# Side-chain substitutions in a minibinder against the ribonuclease P protein

A phenylalanine projects from an arginine-rich helix of the ribonuclease P protein component from Microthrixaceae, beside the exposed edge of a β-sheet. This surface is the site of the 64-residue minibinder examined here. All structures and effects on binding described below come from computation, and none has been measured.

Target sequence: MPSSQGSRPPVGLTWRLTGRQAFHSLRRAGRKGHSGPVTVISAPSSAARPRVAFALSRKVGTAVTRNLIRRRLRALMSEAEQQGRLPINDYLIVGAPAITTLSYPQLRDHLSAAVRSANRPRSGVAR

Starting binder sequence: QEDWNLYYFDEDGELLGLNFEVEFDEKGEVISIIAEKEEGGELSKKQLDDAIDAMKEVMEIIHQ

Computed backbone of the complex, before any changes:
């Protein structure tokens, strides 16, 4: 639950990874970046703006803890978009249980690293 | 068995937070997925079908 029902949730960053086509495309064409407990999968998209979904292991904790982690990850992805550091792709952000041990700056660093890694050119080109 | 939460907005802009229980066989293949809203309540048939398909794809992504 964000702060209250009367508060408008942030929807500037498009979070609408919807339909089986988007998740299928993430599996088929997605590239992974990994840093600590954070994994990012990035796939080409025909959408006009980045779309983001989050998958958290339930071992992360209670619903309150998971909500906090999701809010932090959403904020960091929005920040990256505002700063022009987030290519227009579909993103899946995966959080392992150790993600709860990170401070906000540590989470920012890991997420940023994972995003950069996921958006690198294919490794086969670098042979 | 793995337990996951998947969080995304549907096509109507509604926020979906879903809990999944995923069971695997001895070869690591998914044999069942149970999906429910994090807060409780019902999923429409379309939401459930989309959720199951999404989690199948997510499991493939995570374990590949």
């Amino acid at each position: 639950m964000p702060s209250s029902q009367g508060s408008r949730p942030p929807v500037g960053l498009t979070w609408r990874l919807t339909g089986r086509q988007a998740f299928h495309s993430l599996r088929r064409a997605g590239r992974k970046g990994h840093s600590g407990p954070v994994t990012v999968i990035s796939a080409p998209s025909s959408a006009a703006r980045p779309r983001v979904a989050f998958a958290l292991s339930r071992k992360v904790g209670t619903a309150v803890t998971r909500n906090l982690i999701r809010r932090r990850l959403r904020a960091l992805m929005s920040e990256a978009e505002q700063q022009g550091r987030l290519p227009i792709n579909d993103y899946l952000i995966v959080g392992a249980p150790a993600i709860t041990t990170l401070s906000y700056p540590q989470l920012r660093d890991h997420l940023s690293a994972a995003v950069r890694s996921a958006n690198r050119p294919r490794s086969g080109v670098a042979r | 068995q793995e337990d996951w939460n998947l969080y995304y907005f549907d096509e109507d802009g509604e926020l979906l937070g879903l809990n999944f229980e995923v069971e695997f066989d001895e070869k690591g293949e998914v044999i069942s997925i149970i999906a429910e809203k994090e807060e409780g309540g019902e999923l429409s048939k379309k939401q459930l079908d989309d959720a199951i398909d999404a989690m199948k794809e997510v499991m493939e992504i995570i374990h590949q």

In the starting model, the binder's first strand pairs with the target backbone at Phe54, Leu56 and Arg58. The binder's helix lies across the projecting phenylalanine, target Phe23, and forms salt bridges with its neighbours Arg20 and Arg27.

(1) W4K, in the binder's first strand, ranks far lower than the starting design. Trp4 rests against target Ala55, Leu56, Ser57 and Val94, whereas the lysine variant cannot be placed reliably. A flexible, charged side chain is probably a poor substitute for the broad indole on this surface.

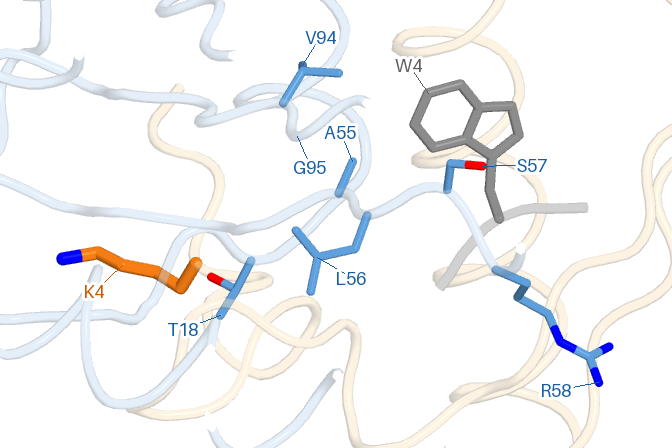
W4K laid onto the earlier pose near target Ala55, Leu56 and Val94, with the old side chain gray, the new one orange and target residues blue. Dashes in these pictures mark polar contacts in a single prediction; the text goes by what most predictions agree on, which may be fewer bonds.

(2) I61N, late in the binder's helix, leaves predicted affinity about the same. Ile61 touches target Leu26, Arg27, Ile41 and Leu92. Asparagine loses Leu92 but keeps Arg27 and Ile41 and hydrogen-bonds to the Leu26 backbone, while binder Glu60 gains a salt bridge to Arg27. These polar gains may offset the lost packing. Ile61 is retained.

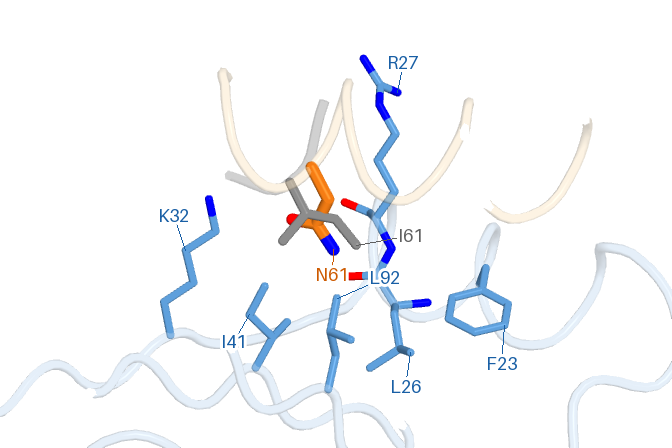
I61N among target Leu26, Arg27, Ile41 and Leu92.

(3) With L6Q, the design is predicted to bind far more weakly. Leu6 reaches from the first strand to target Phe23 and Ala55, and no dependable pose emerges with glutamine. Burying an amide against these nonpolar residues is the likely cost.

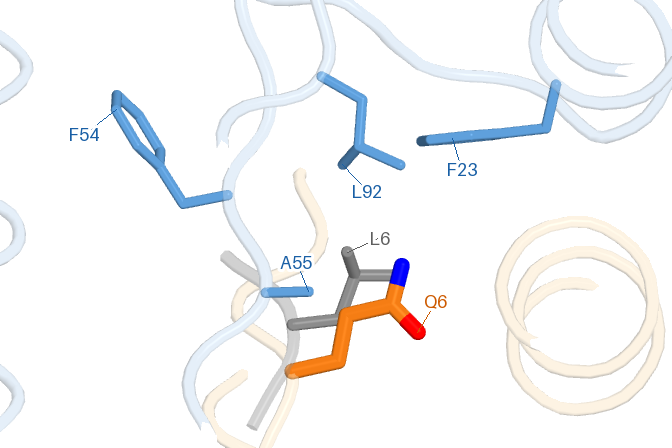
L6Q beside target Phe23 and Ala55.

(4) F9E, further along the same strand, comes out ahead in the prediction. Phe9 only grazes target Trp15 and Arg74, whereas glutamate settles against the target loop at Arg16 and Thr18, and binder Glu11 reaches target Gly19. An acidic side chain plausibly suits this polar, basic loop better than a ring. This becomes the best design so far.

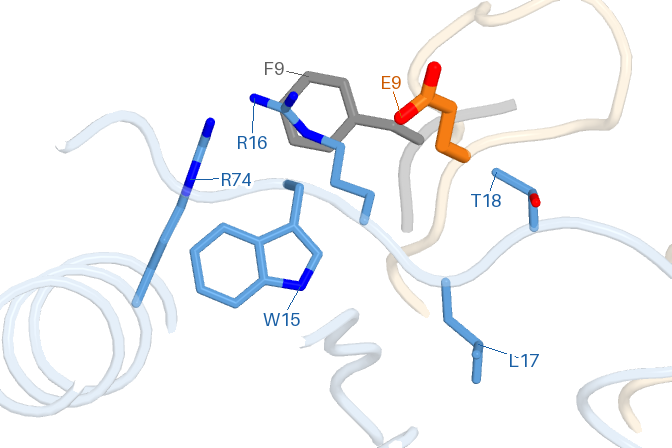
F9E with target Trp15, Arg16, Thr18 and Arg74.

(5) The pair E38W/E57Y ranks lower. In a binder loop, Trp38 exchanges salt bridges to target Arg66 and Arg70 for contact with Ala63. On the helix, Tyr57 lies along target Arg20, Phe23, His24 and Arg27, but lacks glutamate's hydrogen bond to His24 and salt bridge to Arg27. Aromatic bulk apparently fails to repay the lost charge pairing, although the two effects cannot be separated.

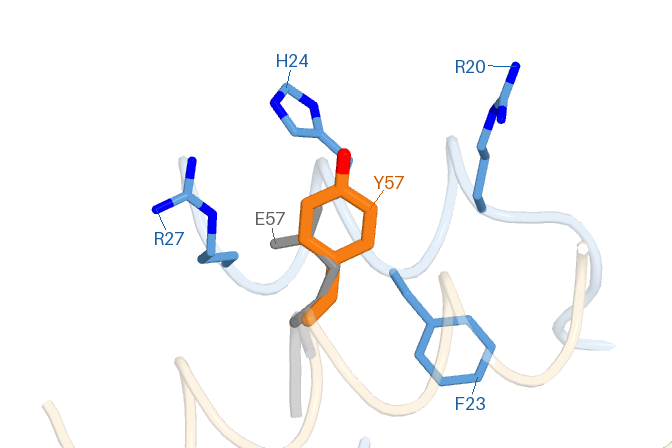
E57Y against target Arg20, Phe23, His24 and Arg27.

(6) Predicted affinity is far higher with G17N/D50E. Asn17, in the second strand, brushes target Asn67 and Arg70, where glycine has no steady contact. On the helix, Glu50 leans on target Arg20 in place of the Asp50 salt bridge. Binder Glu11 now pairs with that arginine, and binder Glu9 and Gln64 gain backbone hydrogen bonds to target Gly19 and Lys32, respectively. The benefit may lie in these indirect changes, and neither substitution can be credited alone. Both are carried forward.

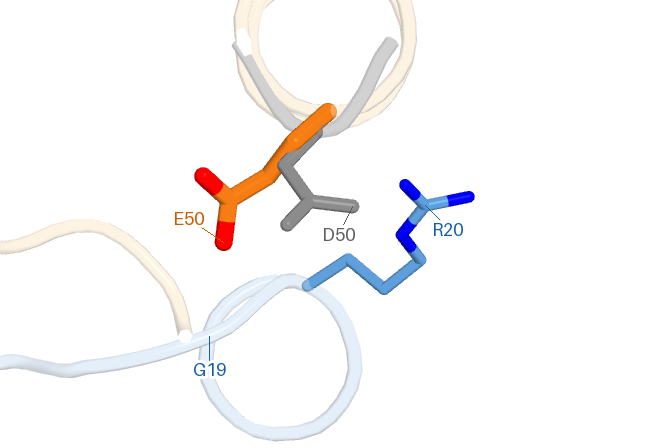
D50E near target Gly19 and Arg20.

(7) Y7E ranks level with the best design so far. This first-strand position keeps its backbone hydrogen bond to target Phe54, but trades the ring's contact with that residue for salt bridges to target Arg70 and Arg74. The exchange appears even, and Tyr7 stays.

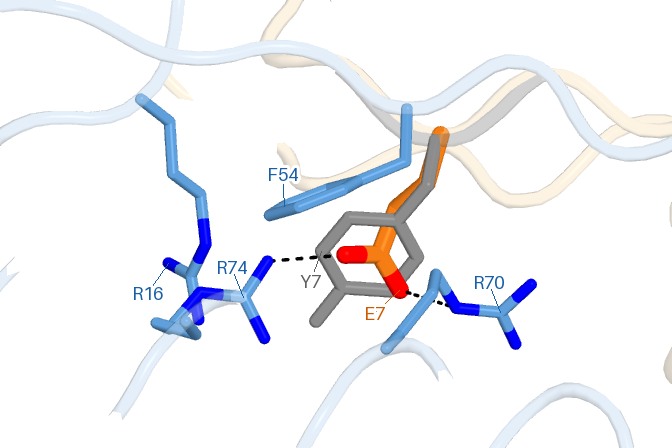
Y7E with target Phe54, Arg70 and Arg74.

(8) E38R falls far behind in the prediction. Glu38 forms a salt bridge with target Arg66; arginine instead hydrogen-bonds to target Asn67 and brings its positive charge close to Arg70. Binder contacts with target Gly19 and Arg20 also shift or disappear. Repulsion within this basic patch is a reasonable explanation.

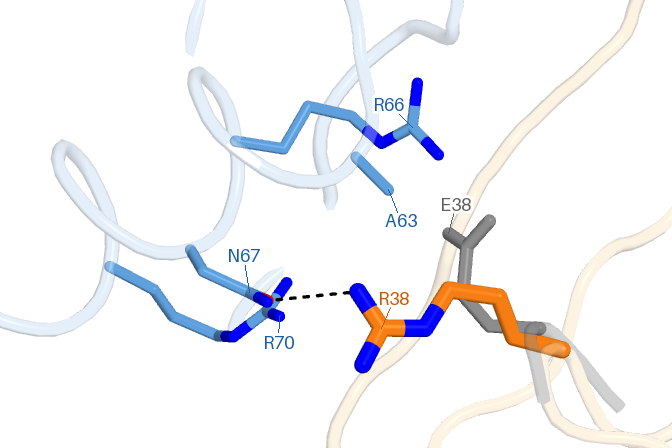
E38R among target Ala63, Arg66, Asn67 and Arg70.

(9) W4E makes the design far less likely to bind, by the model. The tryptophan's contacts with the target sheet vanish and the binder adopts a different pose, with Glu4 bridging to target Arg49, pairing with the Val52 backbone and approaching the like-charged Glu81. Together with W4K, this suggests that Trp4 holds the strand in place.

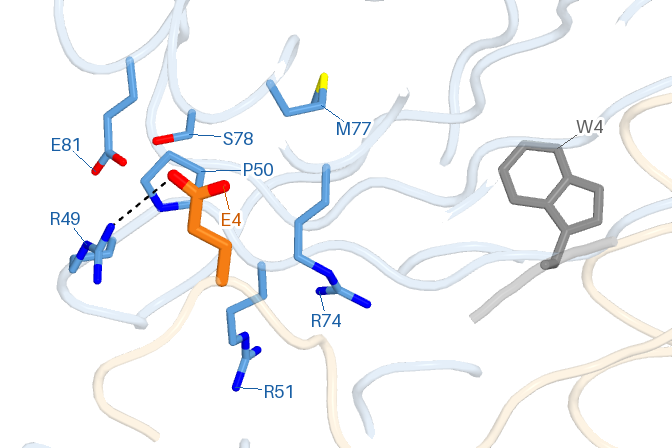
W4E with the old binder laid onto the new pose, near target Arg49, Arg51 and Glu81.

(10) The N5D/E57A design is predicted to bind more weakly. Asp5 preserves the strand's backbone bond to target Leu56 and adds salt bridges to Arg58 and Arg66. Ala57 still touches target Phe23 and Arg27 but gives up glutamate's polar bonds to His24 and Arg27, and binder Glu9 and Glu11 lose their bonds to target Gly19 and Arg20. The losses seem to outweigh the new charge pairs.

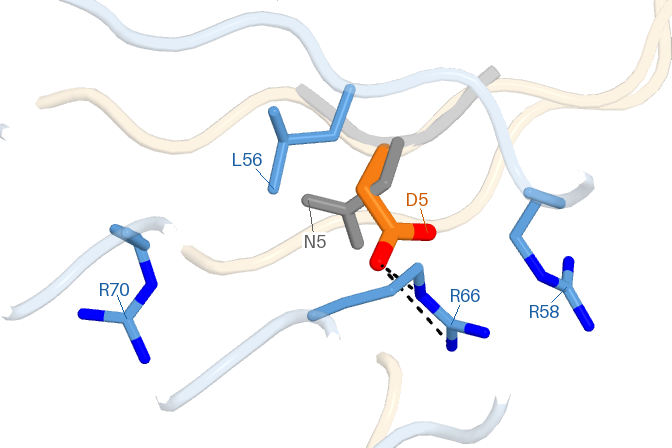
N5D beside target Leu56, Arg58 and Arg66.

(11) I62D/Q64W, at the binder's C-terminal end, ranks far lower. Both original residues make backbone hydrogen bonds to target Lys32, and Ile62 also covers target Val94. The variant has no trustworthy pose. A carboxylate beside Val94 may be unfavorable, but the added tryptophan could also contribute.

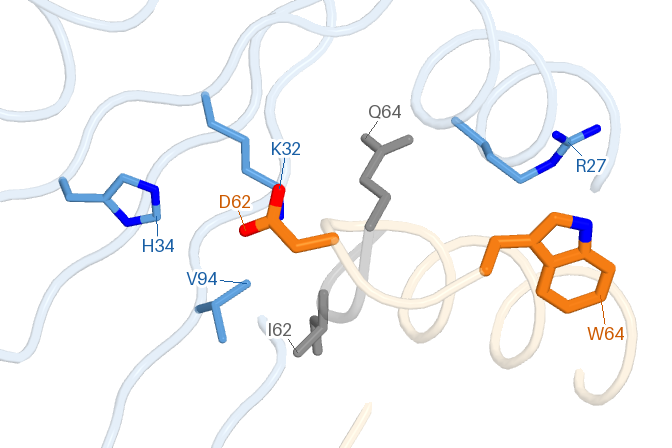
I62D/Q64W laid onto the earlier pose near target Lys32, His34 and Val94.

(12) With N5E/E9F, predicted affinity is lower. Glu5 keeps the asparagine's contacts and adds a salt bridge to target Arg66. Phe9 still meets target Arg16, but the backbone bonds to Leu17 and Gly19 are gone, as are the contacts of binder Glu11 and Glu50 with target Arg20. This agrees with the preference for Glu9 in design 4, though N5E is not tested alone.

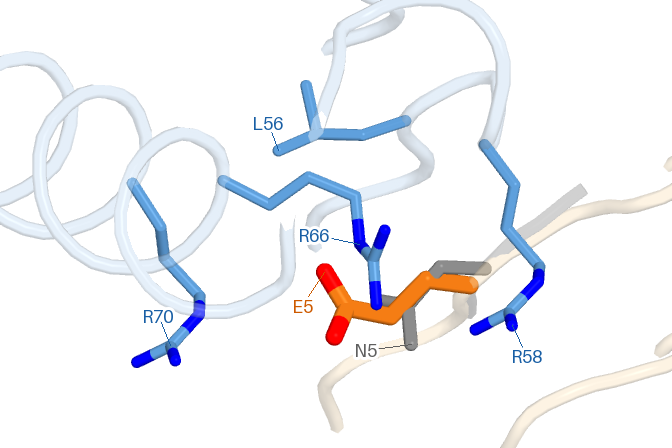
N5E with target Leu56, Arg58, Arg66 and Arg70.

(13) E57W/I62E comes out far behind in the prediction. Trp57 leaves target Phe23 and His24 for Leu26, Ile41 and Leu92, and touches Arg27 without a salt bridge. Glu62 remains on target Val94 but loses the backbone bond to Lys32. Lost polar bonds and a charge placed on a nonpolar surface may both matter.

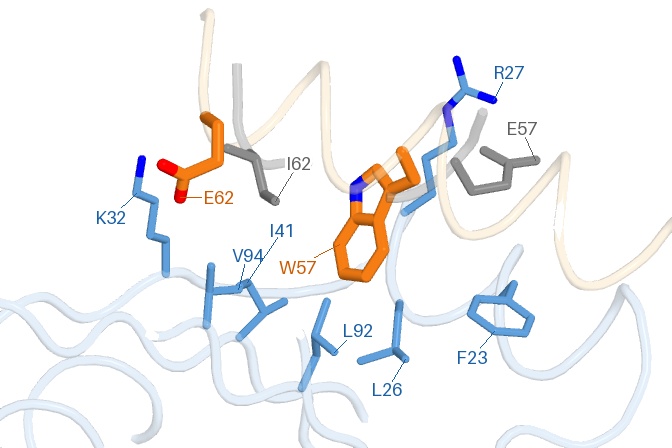
E57W/I62E near target Phe23, Arg27, Lys32 and Val94.

(14) L6V ranks lower than the best design so far. Valine keeps leucine's contact with target Ala55 but no longer reaches Phe23. Since both side chains are nonpolar, the position seems to depend on length and shape as well as hydrophobicity.

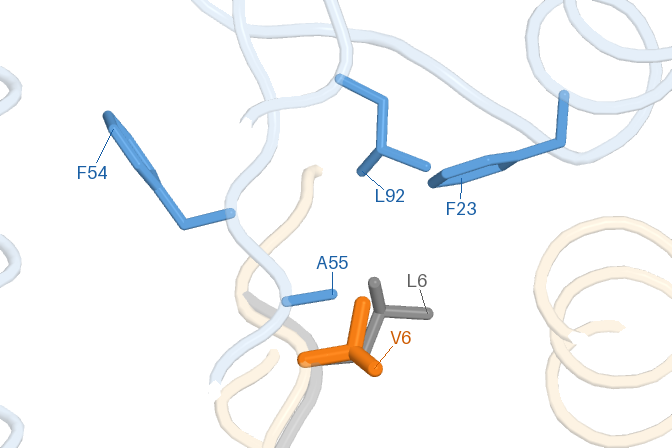
L6V with target Phe23, Ala55 and Leu92.

(15) The N17A/E57L design is predicted to bind far more weakly. Ala17 loses the asparagine's glancing contacts. Leu57 still lies against target Phe23, His24 and Arg27, but can form neither the hydrogen bond nor the salt bridge, and binder Leu6, Glu9 and Glu11 also lose contacts. Packing alone may be insufficient at position 57, although a contribution from N17A cannot be excluded.

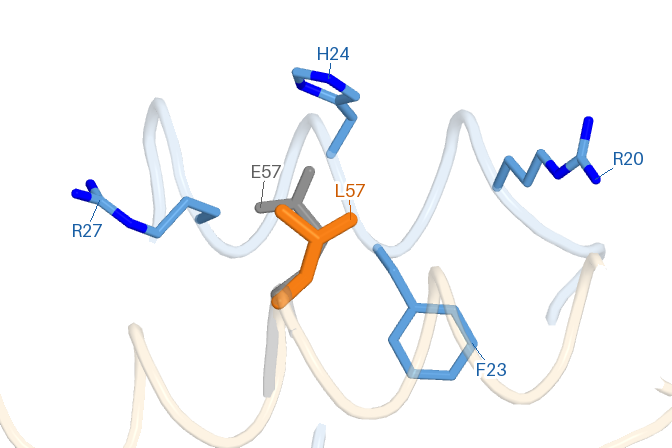
E57L against target Phe23, His24 and Arg27.

(16) L6H/E50R is far less likely to bind, by the model. His6 touches target Phe23 and hydrogen-bonds to the Phe54 backbone, but loses leucine's contact with Ala55. Unlike Glu50, Arg50 makes no steady contact with target Arg20, and the salt bridge from binder Glu11 breaks. Polarity at position 6 and repulsion at position 50 are both plausible causes.

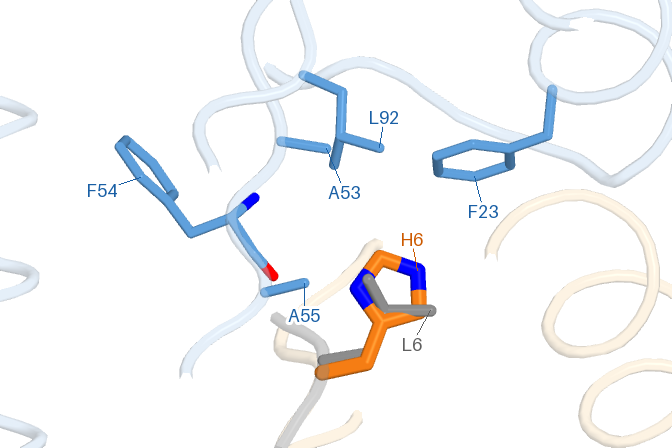
L6H beside target Phe23, Phe54 and Ala55.

(17) E11S/D49K has little effect on predicted affinity. In the binder loop, Ser11 gives up the salt bridge to target Arg20 and only skims Gly19. On the helix, Lys49 loses the aspartate's marginal contact with Arg20. The Glu11 bridge thus appears dispensable, and is unlikely by itself to explain the earlier outcomes. Neither substitution is kept.

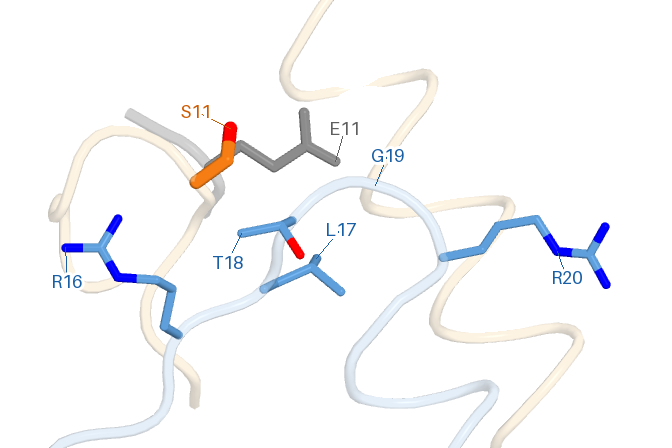
E11S near target Thr18, Gly19 and Arg20.

(18) With Y7E/A54I, the design is predicted to bind more tightly. Glu7 again forms salt bridges with target Arg70 and Arg74. On the binder's helix, Ala54 touches only target Phe23, whereas isoleucine extends to Gly19 and Arg20 as well; binder Leu6 meanwhile loses its Phe23 contact. Because Y7E alone is neutral, the gain probably comes from fuller packing by Ile54, alone or in concert with Glu7. Both enter the best design so far.

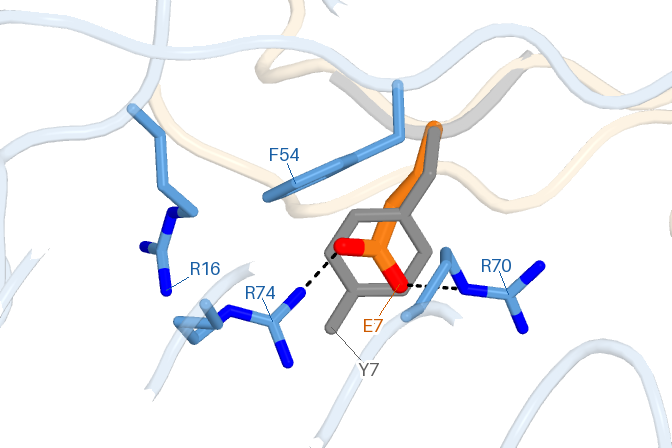
Y7E among target Arg16, Phe54, Arg70 and Arg74.

(19) E50Q ranks about the same. Glutamine rests against target Arg20 as glutamate does, and binder Glu11 and Asp53 make additional contacts with that residue. A negative charge therefore seems unnecessary at position 50. Glu50 is retained.

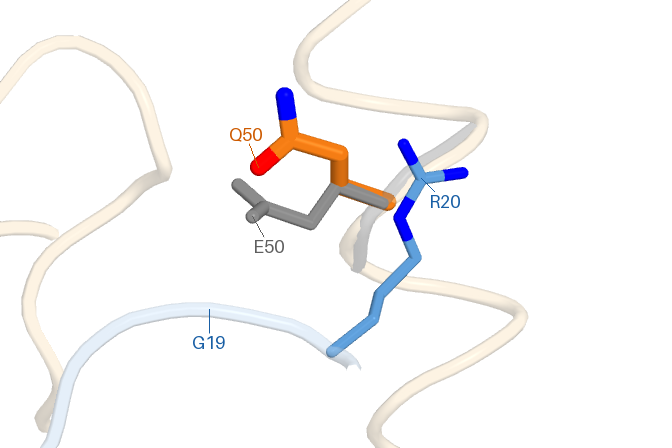
E50Q beside target Gly19 and Arg20.

Design 18 is the best overall. It carries Y7E/F9E/G17N/D50E/A54I, ranks far higher than the starting design and has a confidently predicted interface.

Final binder sequence: QEDWNLEYEDEDGELLNLNFEVEFDEKGEVISIIAEKEEGGELSKKQLDEAIDIMKEVMEIIHQ

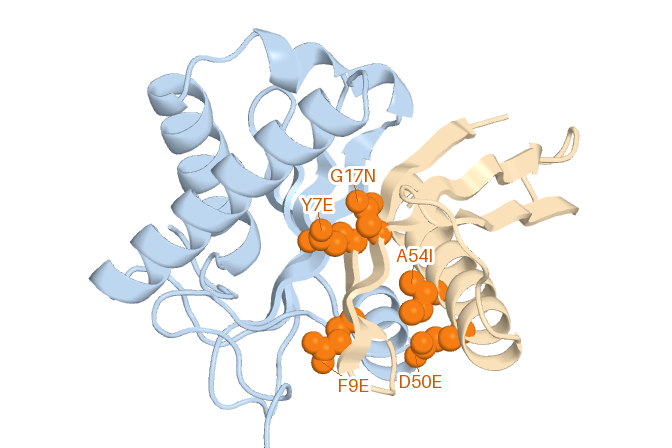
The final complex, with the target pale blue, the binder pale orange and side chains that differ from the start as orange spheres.

The predictions favor a binder that pairs a strand with the target's sheet edge and lays a helix over target Phe23. On the strand, they prefer tryptophan at position 4 and leucine at 6. On the helix, Ile54, Val58, Ile61 and Ile62 supply the nonpolar face, although position 61 tolerates asparagine. Acidic side chains suit the basic rim: binder Glu9 at the loop around target Arg16, Glu38 at target Arg66, and probably Glu57 at target His24 and Arg27. Binder Asn17 and Glu50 are favored as a pair, with glutamine serving equally at 50, and position 7 accepts either tyrosine or glutamate.

The predictions disfavor charged residues at binder position 4, polar or shorter ones at 6, phenylalanine at 9 and a positive charge at 38. Replacing Glu57, placing an acid at 62 or introducing arginine at 50 also appears best avoided, though that evidence comes only from paired substitutions. Even on this arginine-rich target, an added salt bridge does not reliably raise predicted affinity when other contacts are given up with it.